# Antibody Fv design against the G39P N-terminal domain

The binder covered a mostly helical surface, with an acidic stretch, nonpolar patches and an arginine-bearing loop, on a bacterial replicative helicase inhibitor G39P N-terminal domain-containing protein. All structures and binding effects here were computed, and experiments would be needed to confirm them.

Target sequence: MTEDQADYILAQLSVAFPGKPLSVEEVRYWGEKLGPYEFDEAMAAVTLVEDNCRFWPSWAEYKEYLRACRKRPYYELPKGTAMPLSPEEVAKYIQEAREQLRKKAGCGG

Starting Fv: VH: EVQLQESGPSLVKPSQTLSLTCSVTGDYASLFAVSWIRKFPGNKLEYMGYIKIDDITHYHPSLKSRISITRDTSKNQHYLQLSSVTTEDTATYYCANLNGSYWGEGTLVTVSA VL: DIVLTQSPATLSVTPGDSVSLSCRASQSVSVYLHWYQQKSHESPRLLIKYASTLLSGIPSRFSGSGSGTDFTLSINSVETEDFGMYFCQQGYNETFTFGGGTKLEIK

Co-folded model of the target and the binder:
Amino acid sequence: MTEDQADYILAQLSVAFPGKPLSVEEVRYWGEKLGPYEFDEAMAAVTLVEDNCRFWPSWAEYKEYLRACRKRPYYELPKGTAMPLSPEEVAKYIQEAREQLRKKAGCGG
Amino acid sequence: EVQLQESGPSLVKPSQTLSLTCSVTGDYASLFAVSWIRKFPGNKLEYMGYIKIDDITHYHPSLKSRISITRDTSKNQHYLQLSSVTTEDTATYYCANLNGSYWGEGTLVTVSA
Amino acid sequence: DIVLTQSPATLSVTPGDSVSLSCRASQSVSVYLHWYQQKSHESPRLLIKYASTLLSGIPSRFSGSGSGTDFTLSINSVETEDFGMYFCQQGYNETFTFGGGTKLEIK
Repeated sequence: MTEDQADYILAQLSVAFPGKPLSVEEVRYWGEKLGPYEFDEAMAAVTLVEDNCRFWPSWAEYKEYLRACRKRPYYELPKGTAMPLSPEEVAKYIQEAREQLRKKAGCGG
Repeated sequence: EVQLQESGPSLVKPSQTLSLTCSVTGDYASLFAVSWIRKFPGNKLEYMGYIKIDDITHYHPSLKSRISITRDTSKNQHYLQLSSVTTEDTATYYCANLNGSYWGEGTLVTVSA
Repeated sequence: DIVLTQSPATLSVTPGDSVSLSCRASQSVSVYLHWYQQKSHESPRLLIKYASTLLSGIPSRFSGSGSGTDFTLSINSVETEDFGMYFCQQGYNETFTFGGGTKLEIK
């Protein structure tokens, strides 16, 4: 997927798990890890982790759901899933994540 | 859609082990993390514990010595075992997914001589 | 254990009234507080997750607010189907706990 698509996935996870601020290192790590995967598979995996995690999933946890979604690229909004982000919300999360990456305070970046 | 359903005995004698099954059906059922919750007489809820898809379990500390939550991925079933029950374990038992958006119908278990 | 104290224990109202239900935690739970409704002879139903995120299919008259220790569930213009029990639940640590509940009943 593209960098913008990966940022959208991160924005969706941030809405789903709002108690966790992302570090610059986490945004870079997830962006790199998401790159080889298809956007539709990653969005289906977001839906599954929302149902099955109470905290932001580790990459290992999220990857298990990604693997399951590769066999079924079908995506629906199930009962209890967070509503899709508006264009403004997506832009906000992408801007915030990119701003954090540019800051010198992010030692990994 | 995902559905959860509890099953097991409705009457258990003191000092015995309570055994319940949660059957998960629907899309991605094998990937569901399942919680067990019970409602006592008097409308009090207790979160008993849960099991994740990696089989890591978390139990309420007050139950840790007598609770076991397991699963069988080939059957999409999750199991609750609560040993050494007393009349204080009389409750309606629910299974739910971990975030609480899907619940079973619940099953009343009475612990009585 | 993190103790959640819900108040009032019972709230008697007429349909059309607006109400607020309180949940107070014994220590900070950040935004990891969730609200459930349970009507007679039904399973619990998740209304709000992470203090303020309304679940899909829940009417917009429900809203949640708060962070840390003090949380509020608000119902704007109560409808007859809203009567029942309301529980808060914290998910801040792995030992999840429920509040004692608030009964919303017809006056």

Numbering is sequential along each chain rather than by an antibody scheme. Binder residues are marked heavy or light, and all others belong to the target.

At the start, heavy CDR-H1 lay against the target helices around Leu48, Asn52 and Tyr65, while CDR-H3 followed Glu50 to Arg54. The light chain covered Pro18, Gly19 and Phe55 and surrounded Arg54. Each variant was made from the best design so far, called the working design, and compared with it.

Variant 1. Heavy Phe32→Tyr and light Phe96→Leu together were expected to enhance affinity. In CDR-H1, the phenylalanine had rested against Asn52. Tyrosine kept that contact, reached Leu48 and hydrogen-bonded to Asp51, as suits a ring with a polar tip. Light Leu96 in CDR-L3 stayed against Arg54. Elsewhere, heavy Tyr50 gained a hydrogen bond to Arg54, and heavy Asp27 lost its salt bridge to Arg72. Both mutations entered the working design, with their separate contributions unknown.

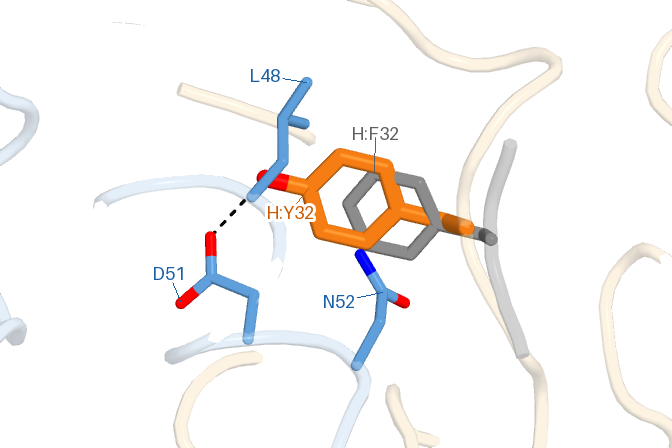
Heavy Phe32→Tyr is shown with the old side chain gray, the new one orange, and target Leu48, Asp51 and Asn52 blue. These views use one predicted model apiece and draw its polar contacts as dashes; the discussion ignores those that don't recur across predictions.

Variant 2. With light Tyr50→Trp and light Leu96→Arg, computed binding went down sharply, and no reliable pose emerged. Light Tyr50 in CDR-L2 had lain against Pro18 and hydrogen-bonded to the Arg54 backbone, an arrangement that bulkier tryptophan might not reproduce. Arginine at light 96 would probably have put a positive charge beside Arg54. Neither was kept.

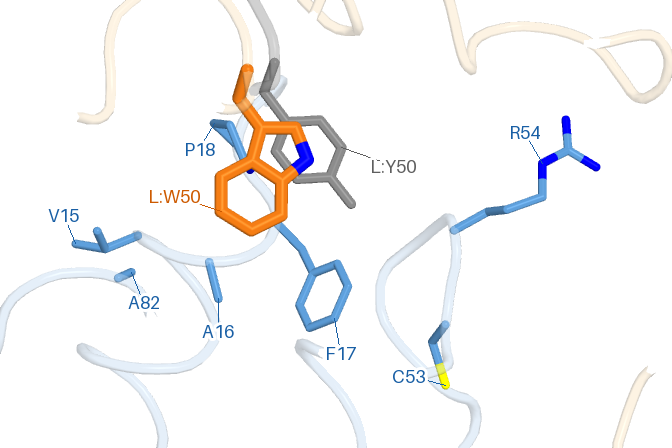
Light Tyr50→Trp is shown near target Pro18, Cys53 and Arg54.

Variant 3. Heavy Tyr28→Phe with heavy Tyr32→Lys ranked far worse and was dropped. The complex could not be modelled with confidence, leaving only the old contacts as a guide. Heavy Tyr28 had nestled among Leu48, Cys69, Arg72 and Tyr75, and phenylalanine removed just its hydroxyl. Lysine at heavy 32 was the larger chemical change, giving up the ring that had covered Leu48 and Asn52.

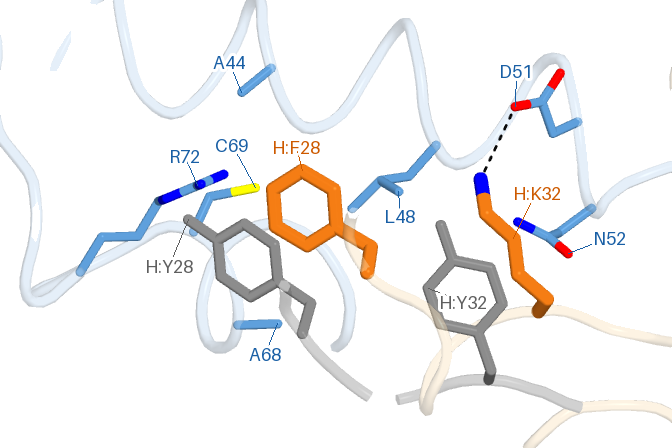
Heavy Tyr28→Phe and heavy Tyr32→Lys are shown with target Leu48, Asp51, Asn52, Cys69 and Arg72.

Variant 4. Heavy Asp27→Arg, heavy Ala33→Tyr and heavy Lys52→Leu were expected to reduce affinity greatly. Leucine in CDR-H2 lost the lysine's salt bridge to Glu61 and found no lasting replacement. Heavy Tyr33 kept the backbone hydrogen bond to Asn52 but lost alanine's snug fit there, suggesting little room for a ring. Heavy Arg27 made no stable contact where aspartate had grazed Arg72. All were discarded.

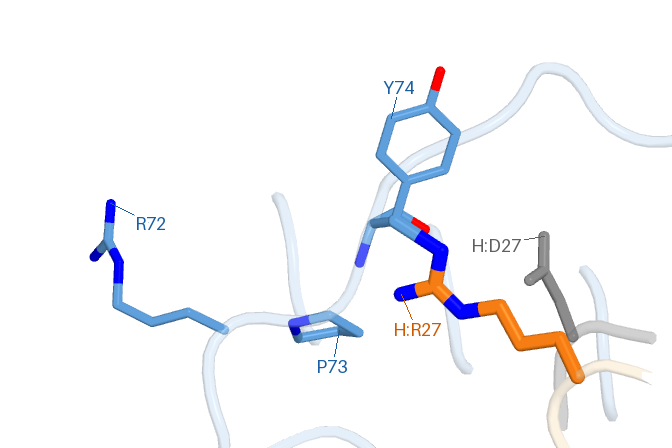
Heavy Asp27→Arg is shown beside target Arg72, Pro73 and Tyr74.

Variant 5. After heavy Ile53→Asp, heavy Asn99→Arg and light Tyr32→Thr, the modelled interface deteriorated severely, with no dependable placement of the antibody. Heavy Ile53 had leaned on Tyr65 and light Tyr32 on Phe55, and smaller polar residues would probably cover those rings poorly. Heavy Asn99 had hydrogen-bonded to the backbone of Glu50 and Asp51. The working design was unchanged.

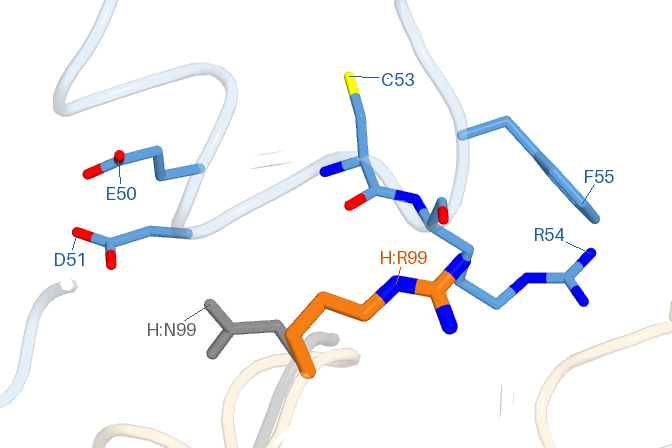
Heavy Asn99→Arg, laid onto the earlier design's pose, is shown with target Glu50, Asp51, Cys53 and Arg54.

Variant 6. Heavy Asp27→Gly and light Leu55→Pro left computed binding about the same. The old residues had only brushed Arg72 and Thr81, respectively, and neither replacement held a contact. Both positions appeared peripheral, and the pair was not adopted.

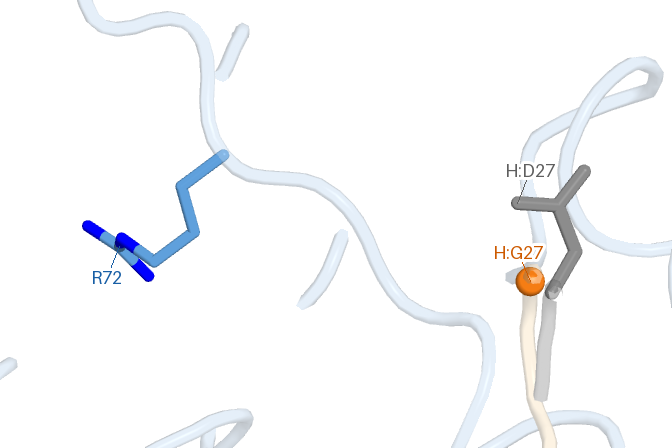
Heavy Asp27→Gly is shown next to target Arg72.

Variant 7. Heavy Tyr32→Leu plus light Asn93→Ser was expected to hurt. Leucine only skimmed Asn52, losing the Leu48 contact and the hydrogen bond to Asp51. Light Ser93 in CDR-L3 preserved the backbone hydrogen bond to Arg54, so the lost tyrosine seemed the likelier cause. Neither was carried forward.

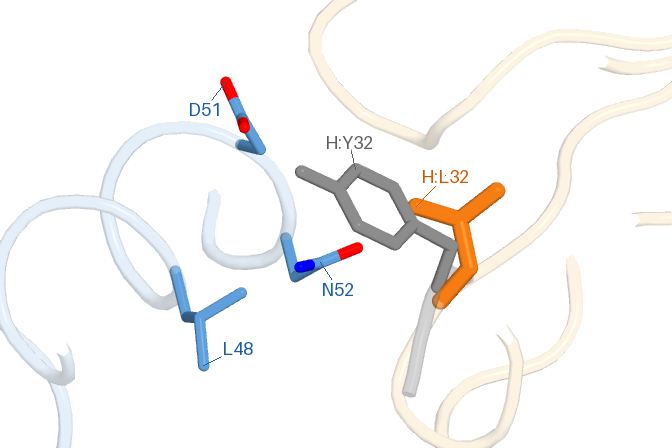
Heavy Tyr32→Leu is shown with target Leu48, Asp51 and Asn52.

Variant 8. The combination of heavy Tyr28→Asp, light Tyr32→Phe and light Ser56→Ala ranked far worse, yielded no trustworthy pose and was set aside. Aspartate put a short, charged group where a ring had met nonpolar Leu48 and Cys69, plausibly the most disruptive change. Light Phe32 retained a ring that could have covered Phe55, and light Ser56 had scarcely reached Gly80 and Thr81.

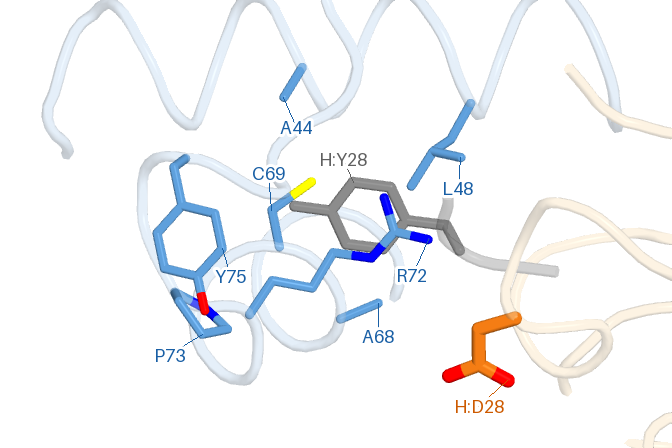
Heavy Tyr28→Asp is shown among target Ala44, Leu48, Cys69, Arg72 and Tyr75.

Variant 9. Computed binding went up with light Val31→Ile, light Leu55→Val and light Glu94→Asp. In CDR-L1, valine had just reached Gly19, whereas the longer isoleucine settled against both Pro18 and Gly19. In CDR-L3, aspartate formed a salt bridge with Arg54, which glutamate had only grazed, so the shorter acid may have positioned its charge better. Light Val55 remained marginal, near Gly80. All three joined the working design.

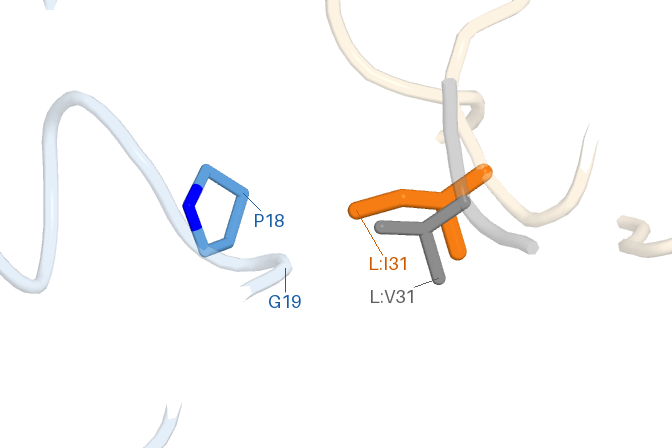
Light Val31→Ile is shown beside target Pro18 and Gly19.

Variant 10. Heavy Leu98→Gln and heavy Asn99→Lys, both in CDR-H3, were expected to reduce affinity. Glutamine stayed against Arg54 but lost leucine's contact with Asn52. Lysine reached Asn52 and hydrogen-bonded to the backbone of Glu50 and Cys53, yet the main-chain hydrogen bond with Asp51 disappeared. The new contacts apparently did not offset those losses, and the pair was dropped.

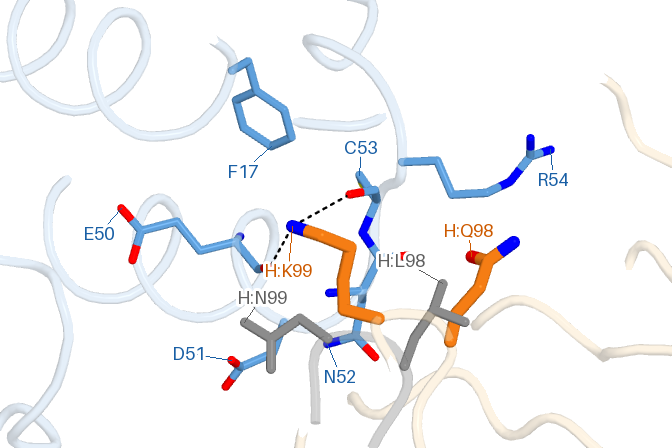
Heavy Asn99→Lys and heavy Leu98→Gln are shown along the target stretch from Glu50 to Arg54.

Variant 11. The modelled interface deteriorated with heavy Tyr28→Leu, heavy Tyr32→Arg and heavy Leu98→Phe. Heavy Leu28 kept Leu48 and Arg72 and reached Tyr75, but left Ala44 and Cys69. Heavy Arg32 formed a salt bridge to Asp51 while giving up Leu48 and Asn52, which suggested that charge pairing might not replace the ring's coverage. Heavy Phe98 retained the Asn52 and Arg54 contacts. None was kept.

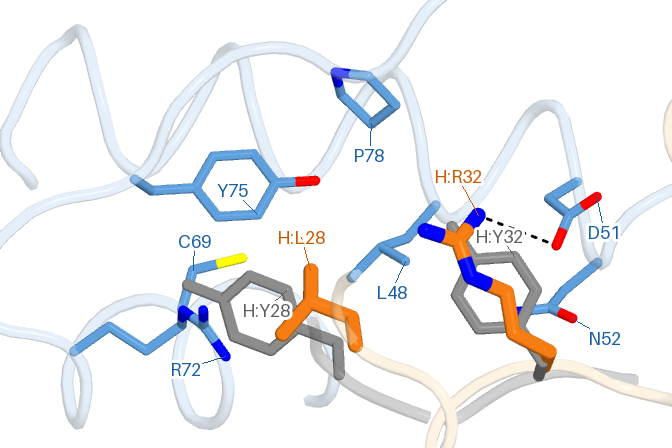
Heavy Tyr28→Leu and heavy Tyr32→Arg are shown with target Leu48, Asp51, Asn52, Arg72 and Tyr75.

Variant 12. Heavy Asn99→Met with light Asn93→Ser was expected to help. Methionine gave up asparagine's hydrogen bond to the Glu50 backbone but kept the main-chain bond with Asp51, and its flexible, uncharged side chain lay along the whole stretch from Glu50 to Arg54. Light Ser93 again preserved the backbone bond to Arg54, making methionine the more probable source of the gain. Both entered the working design.

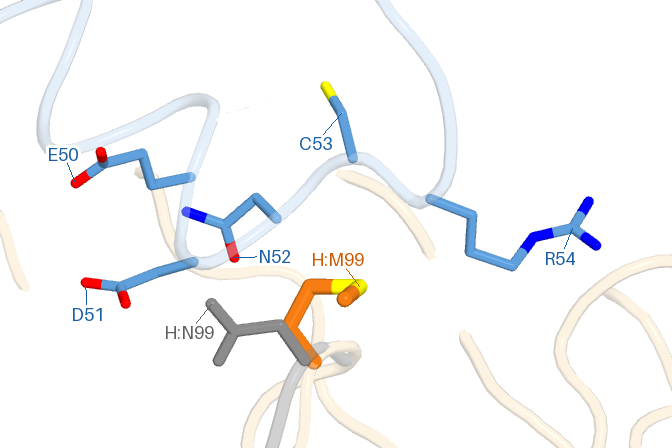
Heavy Asn99→Met is shown with target Glu50, Asp51, Asn52, Cys53 and Arg54.

Variant 13. Heavy Leu31→Lys, light Gly91→Trp and light Leu96→Gln ranked far worse. Heavy Lys31 stayed against Tyr65 and Ala68 but lost Leu48. Light Trp91 kept the backbone hydrogen bond to Arg54 and added side-chain contact, while light Gln96 lost touch with that arginine. Heavy Tyr50 also lost its bond to Arg54. Poorer nonpolar contact may have outweighed a new salt bridge between light Lys49 and Glu50, and the set was discarded.

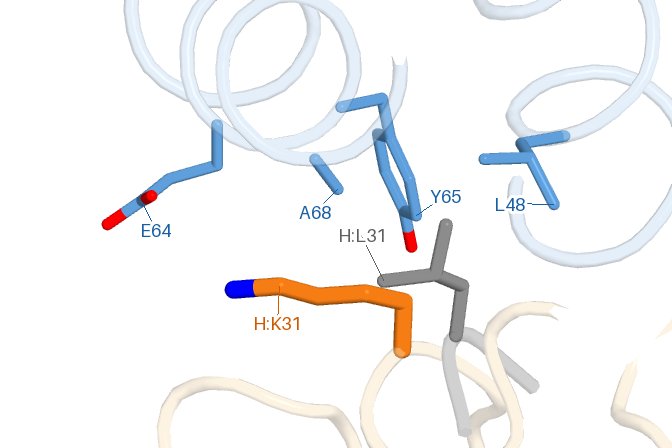
Heavy Leu31→Lys is shown with target Leu48, Glu64, Tyr65 and Ala68.

Variant 14. With heavy Tyr32→Glu, light Tyr32→Gly and light Ser93→Thr, computed binding fell steeply and the pose became uncertain. Glutamate would probably have faced the like charge of Asp51, and glycine removed the ring that had covered Phe55. The effect of threonine, at a position that had bonded to Arg54 through its backbone, could not be separated. The working design stood.

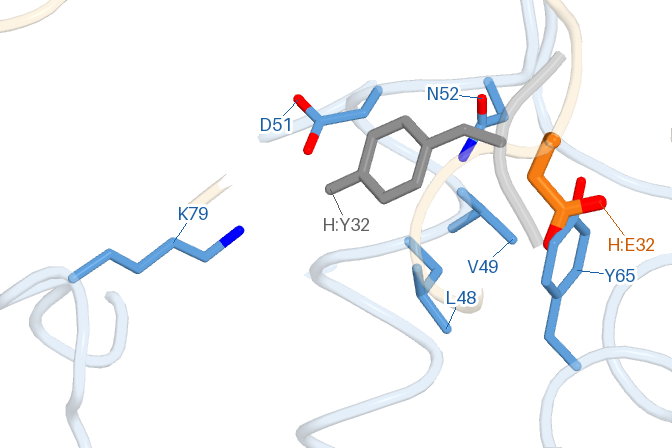
Heavy Tyr32→Glu, laid onto the earlier design's pose, is shown with target Leu48, Asp51 and Asn52.

Variant 15. Heavy Lys52→Tyr with light Gly91→Pro ranked about level and was not adopted. Tyrosine traded the Glu61 salt bridge for hydrogen bonds to Glu61 and Tyr65, and rested against Asn52 and Tyr65. Proline kept the backbone bond to Arg54 and also nestled against it. These gains may have been cancelled as heavy Tyr50 lost Arg54 and heavy Ile53 lost Glu64.

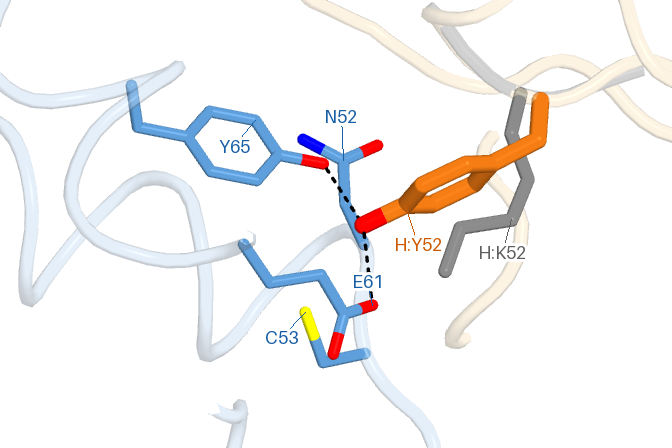
Heavy Lys52→Tyr is shown with target Asn52, Glu61 and Tyr65.

The best design overall was variant 12, which ranked far better than the start and had a confidently predicted interface. It carried heavy Phe32→Tyr and Asn99→Met, and light Val31→Ile, Leu55→Val, Asn93→Ser, Glu94→Asp and Phe96→Leu.

Final Fv: VH: EVQLQESGPSLVKPSQTLSLTCSVTGDYASLYAVSWIRKFPGNKLEYMGYIKIDDITHYHPSLKSRISITRDTSKNQHYLQLSSVTTEDTATYYCANLMGSYWGEGTLVTVSA VL: DIVLTQSPATLSVTPGDSVSLSCRASQSVSIYLHWYQQKSHESPRLLIKYASTLVSGIPSRFSGSGSGTDFTLSINSVETEDFGMYFCQQGYSDTLTFGGGTKLEIK

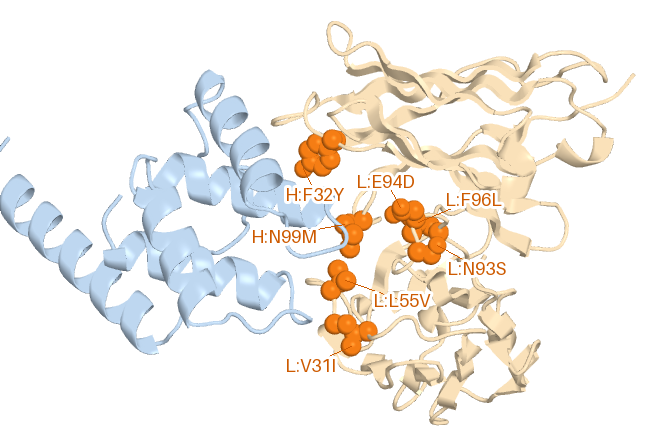
The whole final complex is shown with the target pale blue, the binder pale orange and side chains that differ from the start as orange spheres.

Because mutations always came in groups, the preferences at single positions are inferences. On the helical face, the predictions favored tyrosine at heavy 28 and 32 and leucine at heavy 31, all gathered around Leu48, with heavy Tyr32 also bonding to Asp51. Heavy 33 appeared to need a small side chain, heavy 53 a nonpolar one against Tyr65, and heavy 52 a partner for Glu61, either lysine or possibly tyrosine. Along Glu50 to Arg54, nonpolar heavy Leu98 and Met99 were favored, with the main-chain bond to Asp51 intact.

Arg54 anchored the light chain, and the predictions favored a short acid at light 94, leucine at light 96 and backbone hydrogen bonds from light 91 and 93. Light Ile31 and Tyr50 covered Pro18, and light Tyr32 covered Phe55, whereas heavy 27 and light 55 seemed to matter little. The changes to avoid were those that put charges in place of nonpolar contacts, set like charges beside Asp51 or Arg54, or removed the interface's aromatic rings.